# Designing an antibody Fv against a bacterial RelE/ParE family toxin

The target, a toxin from a type II toxin-antitoxin system, has this sequence: MERFDAVNKSVIFHKRAAEVIRAFSKAVRTDIGELLFDLQRGESIGMPAAGPMPTIAAGAYELRVKDADGIYRVFYYLKSAEGILVFHAFVKKT

The starting antibody Fv has this sequence: VH: QVQLQQPGTELVNPGASLKMSCKTSGYFFELSSLHWVKQTPGQGLEWIGAIEIFPGETSYSQKFKGKATLTTDTSSSTAYMQLSSLTSEDSAVYYCARDKHETIHYWGQGTSVTVSS VL: QIVLTQSPSSLAVSVGEKVTLSCKSSQSLLNSKDKRNYLAWYQQKSGRSPKLLLHWASTRASGVPDRFTGSGSGTDFTLTISSVKAEDLAVYYCQQSYSEPLTFGGGTKLEIK

In silico complex, binder last:
Amino acid sequence: MERFDAVNKSVIFHKRAAEVIRAFSKAVRTDIGELLFDLQRGESIGMPAAGPMPTIAAGAYELRVKDADGIYRVFYYLKSAEGILVFHAFVKKT
Amino acid sequence: QVQLQQPGTELVNPGASLKMSCKTSGYFFELSSLHWVKQTPGQGLEWIGAIEIFPGETSYSQKFKGKATLTTDTSSSTAYMQLSSLTSEDSAVYYCARDKHETIHYWGQGTSVTVSS
Amino acid sequence: QIVLTQSPSSLAVSVGEKVTLSCKSSQSLLNSKDKRNYLAWYQQKSGRSPKLLLHWASTRASGVPDRFTGSGSGTDFTLTISSVKAEDLAVYYCQQSYSEPLTFGGGTKLEIK
């Protein structure tokens, strides 16, 4: 797992999720970072940018970022013992 | 609040190297990009280069290749620029700035570098 | 590299007057994929770092008063200050991020009578 230290809560990327996010554009990675920082500070992120995903797993959530090429979906556990665990990501091309 | 903190002044000898810091706070450093900009008194603004922390890519203006080296320390959310083989032409104010919206968005206060003659 | 030419180089106006500042690019800054112009405007007061006013030619940065507006597309861009305040004393720069190296205009110095 790759660990990124930040202001309040740590954000930890599962290796496969990190590999997927590395392939996103700079603009998309920057937008994901904005949302992750809001989560680190305990801020609520409203729909459609974030929301629970209980069908994936109990306690799982989703972040959504858009650009001209598609919708980027990033999945995380908000209250893991190690902080915010980002465990999956992909893009749905349009 | 996004902040980029830079040392205020550096006085250095010709021929030396200088590594200046840019300590960041108020945003997620690891998924961000930073720019470095030179401002000469009365001259204007010159882009030196940029670094994308994740995936670790750098780009440089041709003028500054071999002169400037951009690095980061993610554990301290700090970016660095090293200037080599200093001359009086390197005397300037150097800014670090966070990229957002493909724009040089949030600026540090700048480091004033004076290379003694 | 892309050259940005700003005019006038300086001007003096009274509080309450409307000001228009020009920035002309040697190449189009319009990105055909996202339809955005990759031009920004900055305000720099003496002894301070630049402050972003506008990006994508016409989008105001957070906290920037609505008296600052941007217009133009392609190669010709304008920053308008609809009613100048004494605090607007500064040098104004345009900057392109359409292609590397990123480049700045030479600046317009705005003075208040």
């Amino acid at each position: 797992m790759e660990r990124f230290d930040a202001v309040n809560k740590s954000v930890i990327f599962h290796k496969r999720a990190a590999e997927v996010i590395r392939a996103f554009s700079k603009a998309v990675r920057t937008d994901i970072g904005e949302l992750l920082f809001d989560l680190q500070r305990g801020e609520s992120i409203g729909m459609p940018a974030a929301g629970p995903m209980p069908t994936i797993a109990a306690g799982a959530y989703e972040l959504r970022v858009k650009d001209a090429d598609g919708i980027y979906r990033v999945f995380y556990y908000l209250k893991s013992a190690e902080g915010i665990l980002v465990f999956h990501a992909f893009v749905k091309k349009t | 609040q996004v902040q980029l903190q830079q040392p205020g002044t550096e006085l250095v000898n010709p021929g030396a190297s200088l590594k200046m810091s840019c300590k960041t706070s108020g945003y997620f450093f690891e998924l961000s990009s930073l720019h470095w900009v030179k401002q000469t008194p009365g001259q204007g603004l010159e882009w030196i280069g940029a670094i994308e922390i994740f995936p670790g890519e750098t780009s440089y203006s041709q003028k500054f290749k071999g002169k400037a080296t951009l690095t980061t320390d993610t554990s301290s959310s700090t970016a660095y620029m090293q200037l080599s083989s200093l001359t009086s032409e390197d005397s300037a104010v150097y800014y670090c700035a966070r990229d957002k919206h493909e724009t040089i968005h949030y600026w540090g206060q700048g480091t004033s570098v004076t290379v003694s003659s | 590299q892309i050259v940005l030419t700003q005019s006038p180089s300086s001007l003096a106006v009274s509080v309450g007057e409307k000001v228009t500042l020009s920035c002309k690019s040697s190449q189009s800054l319009l990105n055909s994929k996202d339809k955005r112009n990759y031009l920004a405007w900055y305000q720099q007061k003496s002894g301070r770092s630049p402050k972003l006013l506008l990006h994508w030619a016409s989008t105001r940065a957070s906290g920037v008063p609505d008296r600052f507006t941007g217009s133009g597309s392609g190669t010709d861009f304008t920053l308008t200050i609809s009613s100048v305040k004494a605090e607007d004393l500064a040098v104004y720069y345009c900057q392109q991020s359409y292609s590397e190296p990123l480049t700045f205009g030479g600046g317009t110095k705005l003075e208040i009578k």

The site is mostly helical, taking in target A18, I21, R22, K26, A27, R29, T30, I32, G33, E34, L36, F37 and Q40. Strand residues V11 and F13 and loop residues A68 and D69 complete it. Numbering runs sequentially along each chain.

At the start, heavy-chain F28, L31 and F54 cover the site's largely nonpolar surfaces. Heavy-chain E52 forms a salt bridge with target R29, heavy-chain D99 and E102 with target K26, heavy-chain R98 with target E34, and light-chain K33 with target D69.

All structures and effects on binding come from computation, with none measured by experiment. Each mutant is made from, and compared with, the best design so far, called the incumbent.

## 1. Light-chain Y98→I

Light-chain Y98→I is predicted to bind better and becomes the incumbent. Neither tyrosine nor isoleucine makes a lasting target contact from this CDR-L3 position. Elsewhere, heavy-chain F54 gains a backbone hydrogen bond to target R22, so the benefit may be indirect.

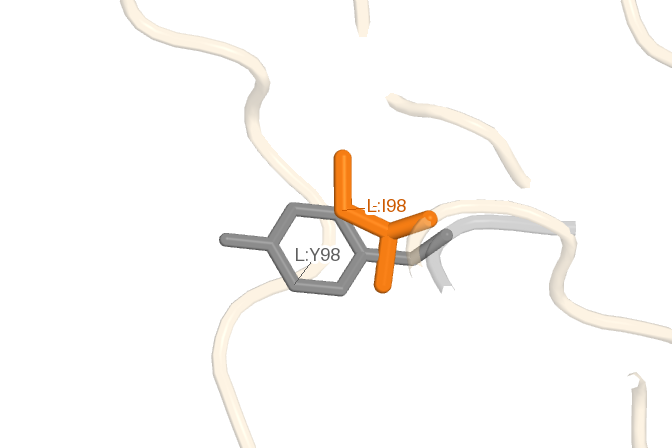
Light-chain Y98→I, with the old side chain gray and the new one orange; target residues, blue in these close-ups, are too distant to appear here. Throughout, dashed lines are the polar contacts of just the one model drawn; the text counts only contacts that most of the models share.

## 2. Heavy-chain D99→E

Heavy-chain D99→E is a poorer predicted binder and is dropped. In CDR-H3, both acids lie against target K26 and form a salt bridge with it, but heavy-chain E102 now loses its own bridge to that lysine. Glutamate's extra methylene may disturb the arrangement of charges around it.

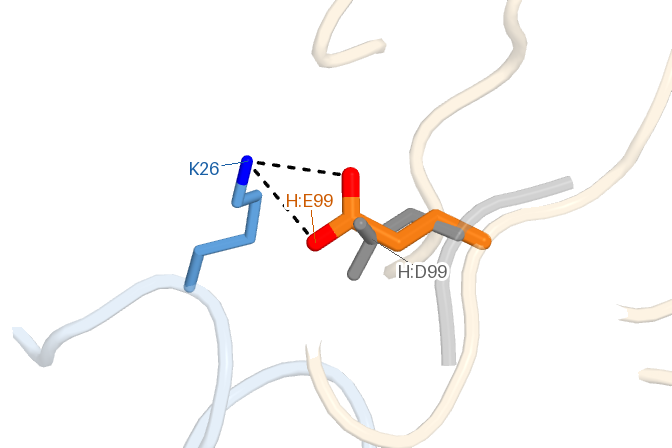
Heavy-chain D99→E with target K26.

## 3. Light-chain K33→I

Light-chain K33→I is predicted to diminish binding sharply, so the lysine stays. This CDR-L1 residue only grazes target D69 in the incumbent, and the mutant cannot be placed reliably on the target. Losing a positive charge near the aspartate may matter, though so faint a contact hardly explains the size of the effect.

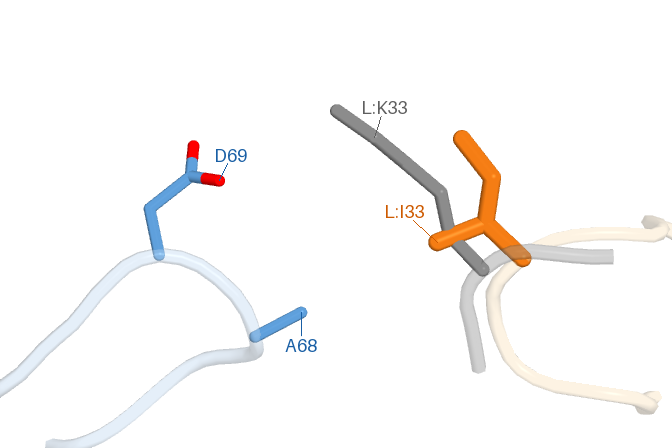
Light-chain K33→I with target A68 and D69.

## 4. Heavy-chain D99→S

Heavy-chain D99→S is predicted to bind far worse and is discarded. Aspartate rests against target K26 and pairs with its charge, whereas serine is shorter and neutral. The mutant has no dependable modelled pose, plausibly because a hydroxyl cannot replace that salt bridge.

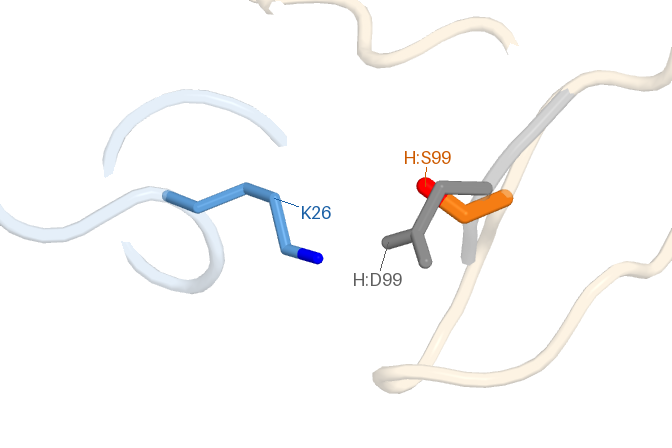
Heavy-chain D99→S, overlaid on the earlier design's pose, with target K26.

## 5. Heavy-chain G26→S

Heavy-chain G26→S gives a much poorer predicted binder, and the incumbent stands. The CDR-H1 glycine just brushes target F37, and with serine the complex is uncertain. That contact explains little, but glycine may permit a backbone shape or a close approach that serine hinders.

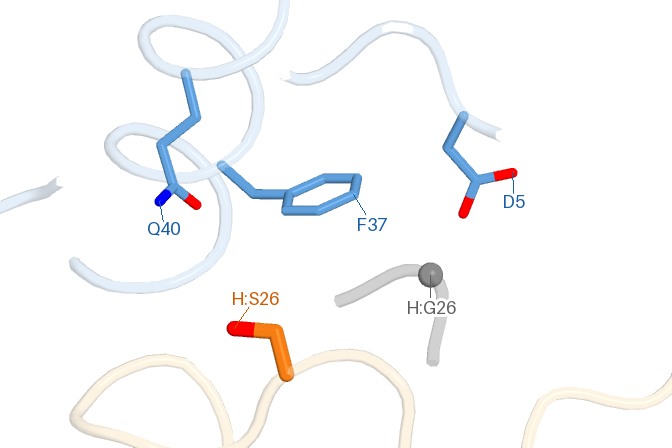
Heavy-chain G26→S, superimposed on the earlier design's pose, with target D5, F37 and Q40.

## 6. Heavy-chain E52→G

With heavy-chain E52→G, predicted binding is far worse, so the glutamate is kept. From CDR-H2 it lies against target K26 and forms a salt bridge with target R29. Glycine offers neither bulk nor charge to this basic patch, which probably explains why no convincing pose emerges.

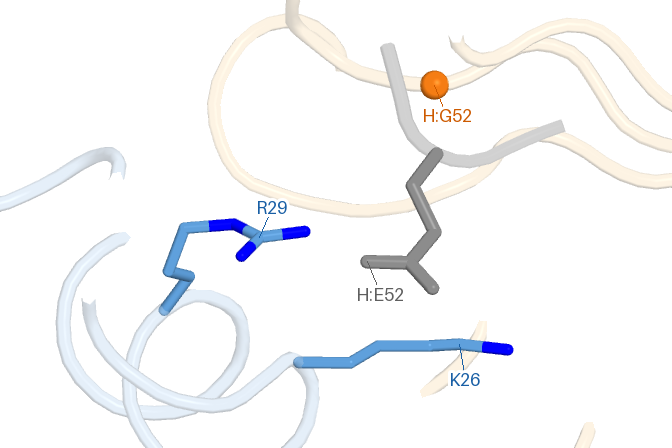
Heavy-chain E52→G with target K26 and R29.

## 7. Heavy-chain K100→N

Heavy-chain K100→N is predicted to diminish binding greatly and is rejected. In the incumbent, this CDR-H3 lysine forms a salt bridge with target E34. The mutant's placement is unreliable, perhaps because asparagine lacks both the reach and the charge to meet that glutamate.

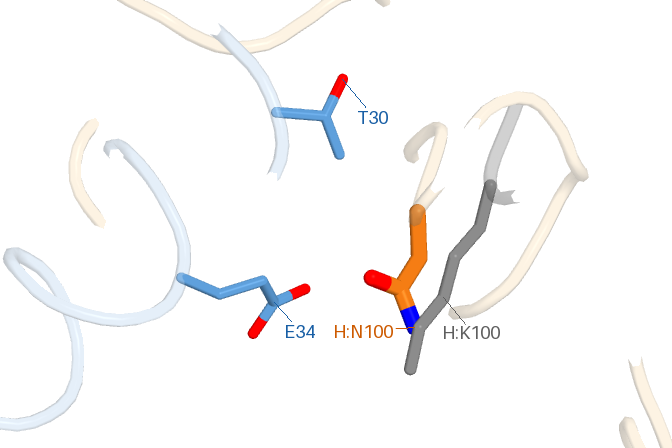
Heavy-chain K100→N with target T30 and E34.

## 8. Heavy-chain F28→L + E102→F

Heavy-chain F28→L + E102→F is predicted to bind much worse, and neither mutation is kept. Heavy-chain F28 in CDR-H1 nestles against target V11, F13, G33, L36 and Q40, while heavy-chain E102 in CDR-H3 pairs with target K26. The mutant, which has no trustworthy pose, shrinks a hydrophobic side chain and removes a charge. Either change could be responsible.

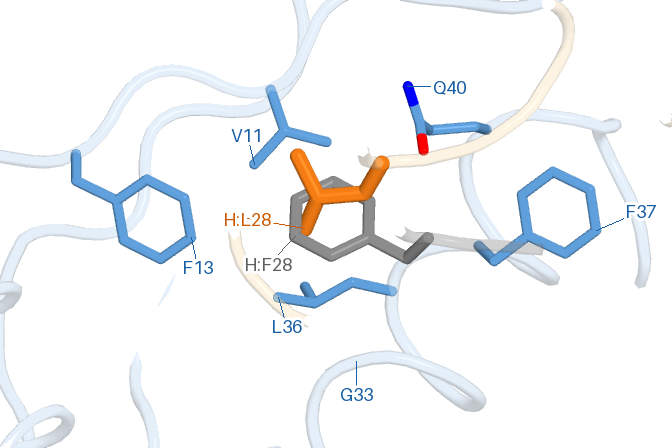
Heavy-chain F28→L with target V11, F13, G33, L36, F37 and Q40.

## 9. Heavy-chain Y27→S + S33→D

Heavy-chain Y27→S + S33→D is a far poorer predicted binder and is set aside. In CDR-H1, the original tyrosine skims target F37 and the original serine lies against target K26. The mutant's position on the target is unresolved. An aspartate might suit the lysine, but it could also repel the nearby heavy-chain acids, and losing the tyrosine could unsettle the loop. The two effects cannot be separated.

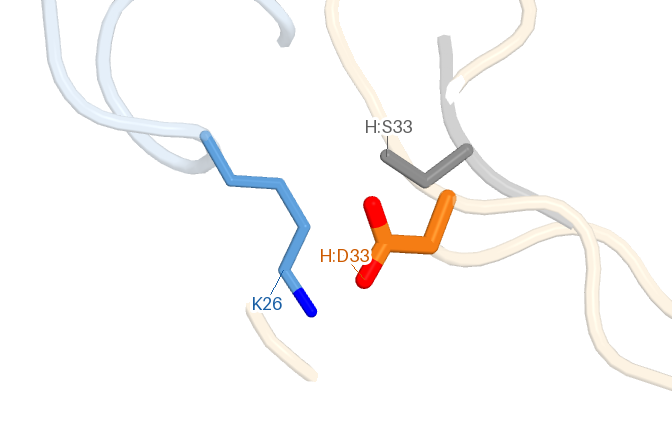
Heavy-chain S33→D, laid over the earlier design's pose, with target K26.

## 10. Heavy-chain D99→N

Heavy-chain D99→N is predicted to bind far worse, leaving the incumbent in place. Asparagine has nearly the shape of aspartate but cannot form its salt bridge with target K26, and no reliable complex results. Together with the serine and glutamate mutants, this suggests that charge matters most here and that length matters too.

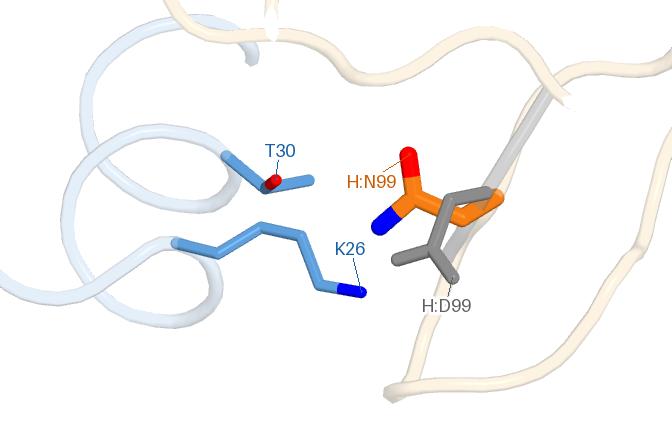
Heavy-chain D99→N, overlaid on the earlier design's pose, with target K26 and T30.

## 11. Heavy-chain L31→F

Heavy-chain L31→F is predicted to diminish binding and is not retained. The CDR-H1 leucine touches target R29, I32 and G33, and phenylalanine adds target F13, I21 and L36.

Its neighbours change too. The backbone hydrogen bond of heavy-chain F54 moves from target R22 to R29, heavy-chain P55 shifts from target R29 to R22, and heavy-chain S33 loses contact with target K26. The larger ring seems to win its contacts at the cost of the surrounding fit.

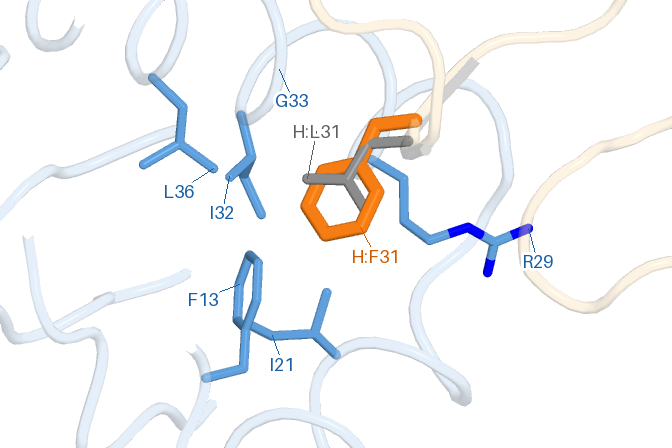
Heavy-chain L31→F with target F13, I21, R29, I32, G33 and L36.

## 12. Heavy-chain F28→W

Heavy-chain F28→W makes a much poorer predicted binder, so phenylalanine remains. Its ring fits against target V11, F13, G33, L36 and Q40, whereas the tryptophan mutant finds no credible pose. The indole is still aromatic but may be too bulky for this space.

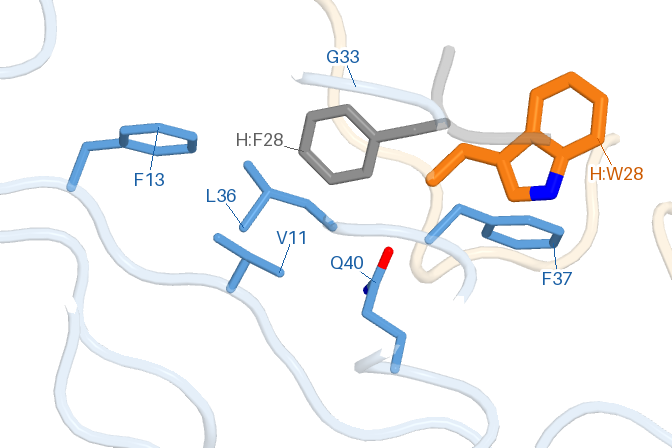
Heavy-chain F28→W with target V11, F13, G33, L36, F37 and Q40.

## 13. Heavy-chain R98→Q

Heavy-chain R98→Q is predicted to bind much worse and goes no further. The arginine, at the base of CDR-H3, forms a salt bridge with target E34. With neutral glutamine the pose is in doubt. As with heavy-chain K100, the likely lesson is that this glutamate favors positively charged partners.

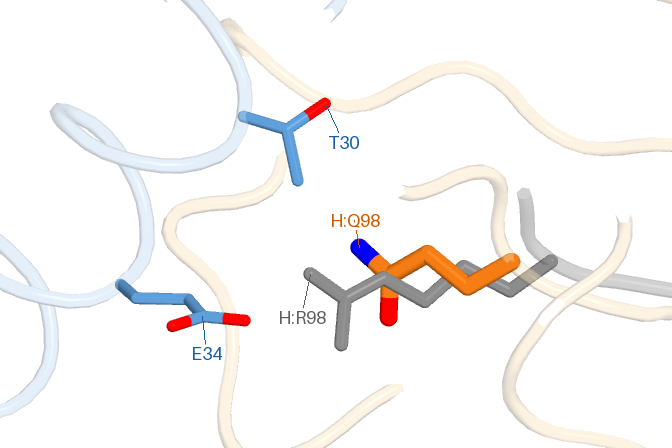
Heavy-chain R98→Q with target T30 and E34.

## 14. Heavy-chain G56→D

Heavy-chain G56→D is predicted to bind worse, and glycine is retained. Neither residue has a persistent target contact from this CDR-H2 position. However, the backbone hydrogen bond of heavy-chain F54 switches from target R22 to R29, heavy-chain P55 gains contact with target R22, and heavy-chain S33 loses target K26. This resembles the shift seen with heavy-chain L31→F and suggests that glycine helps the loop keep its shape.

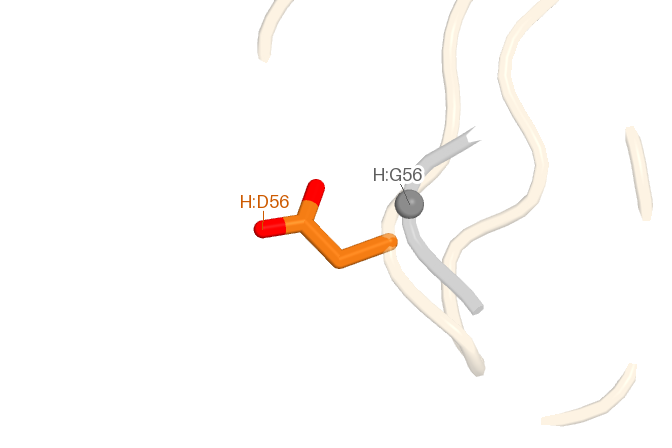
Heavy-chain G56→D, with no target residue near enough to draw.

## 15. Heavy-chain S33→T

Heavy-chain S33→T is predicted to boost binding and becomes the new incumbent. Serine and threonine both rest against target K26, so the partner is unchanged. Threonine keeps the hydroxyl and adds a methyl group, which may fill the space beside the lysine more snugly.

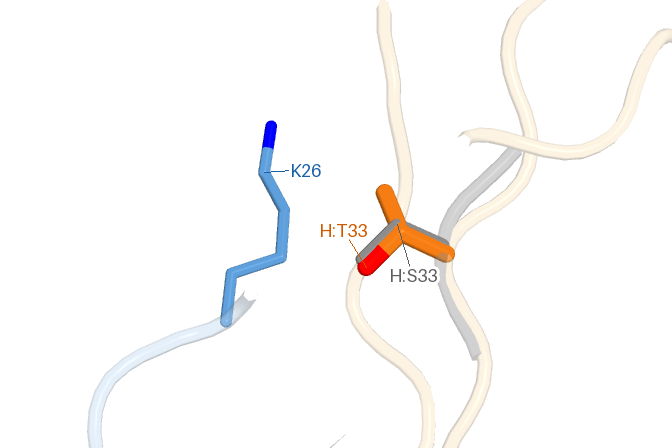
Heavy-chain S33→T with target K26.

## 16. Heavy-chain Y27→R + L31→P

Heavy-chain Y27→R + L31→P is a far poorer predicted binder, and both mutations are dropped. The tyrosine lightly touches target F37, and the leucine sits against target R29, I32 and G33. No dependable pose is found for the mutant. Proline could distort CDR-H1 and arginine could be a poor substitute for the aromatic ring, but neither is tested alone.

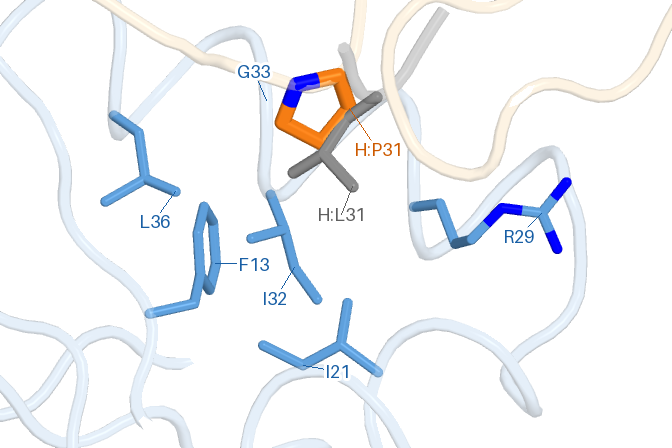
Heavy-chain L31→P with target F13, I21, R29, I32, G33 and L36.

## 17. Heavy-chain E30→A + L34→M

Heavy-chain E30→A + L34→M is predicted to bind better and takes over as the incumbent. Neither CDR-H1 position holds a steady target contact before or after, so contacts do not explain the gain. The pair may help the loop present its other side chains, and the credit cannot be divided between them.

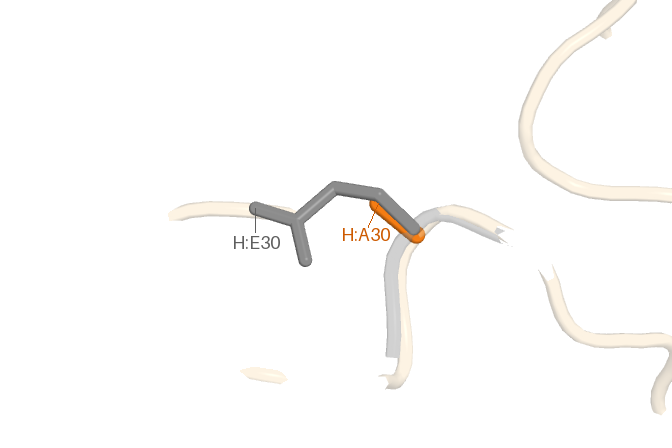
Heavy-chain E30→A, with no target residue close enough to show.

## 18. Light-chain A57→G

Light-chain A57→G is predicted to bind about as well as the incumbent and is not adopted. Neither residue makes a lasting target contact from this CDR-L2 position, consistent with the lost methyl group mattering little.

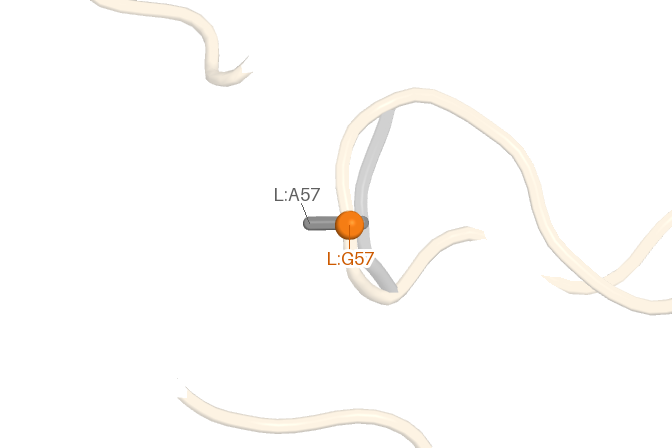
Light-chain A57→G, with no target residue within drawing range.

## The best design

The overall best is mutant 17, which carries light-chain Y98→I and heavy-chain E30→A + S33→T + L34→M. It is predicted to bind far better than the starting design, and its interface is modelled with confidence.

Its sequence is: VH: QVQLQQPGTELVNPGASLKMSCKTSGYFFALSTMHWVKQTPGQGLEWIGAIEIFPGETSYSQKFKGKATLTTDTSSSTAYMQLSSLTSEDSAVYYCARDKHETIHYWGQGTSVTVSS VL: QIVLTQSPSSLAVSVGEKVTLSCKSSQSLLNSKDKRNYLAWYQQKSGRSPKLLLHWASTRASGVPDRFTGSGSGTDFTLTISSVKAEDLAVYYCQQSISEPLTFGGGTKLEIK

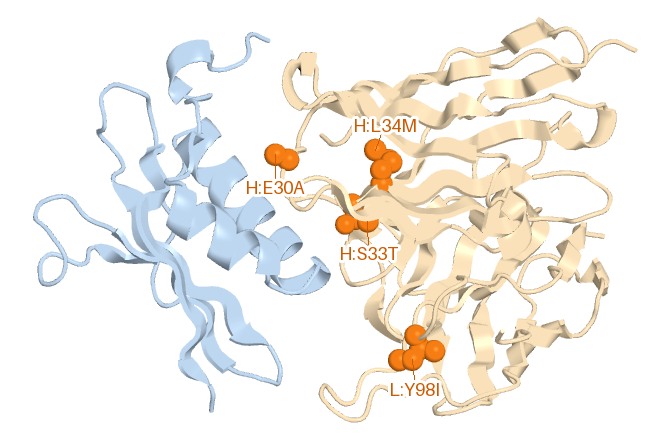
The whole final complex, with the target pale blue, the binder pale orange and side chains that differ from the start as orange spheres.

## What this target wants from a binder

The predictions favor hydrophobic side chains of the right size. Phenylalanine suits heavy-chain 28, against target V11, F13, G33, L36 and Q40, and leucine suits heavy-chain 31, against target R29, I32 and G33. Enlarging either is predicted to diminish binding. Heavy-chain F54 covers target F13, A18, I21, R22 and R29 and hydrogen-bonds to R22 through its backbone, with heavy-chain P55 also against R29, though neither is varied here.

They also favor matched charges. Target K26 and R29 are best met by aspartate at heavy-chain 99 and glutamate at heavy-chain 52, with threonine at heavy-chain 33 alongside the lysine. Target E34 favors heavy-chain R98 and K100, although only the arginine's bridge appears in the final model, and target D69 pairs with light-chain K33. The case for heavy-chain E102 is less clear, since it ends up against target A27 without its bridge to K26.

Away from direct contact, the predictions favor light-chain I98 and the heavy-chain A30 and M34 pair. They argue against neutralizing heavy-chain E52, R98, D99 or K100 or light-chain K33, lengthening heavy-chain D99, or replacing the glycines at heavy-chain 26 and 56.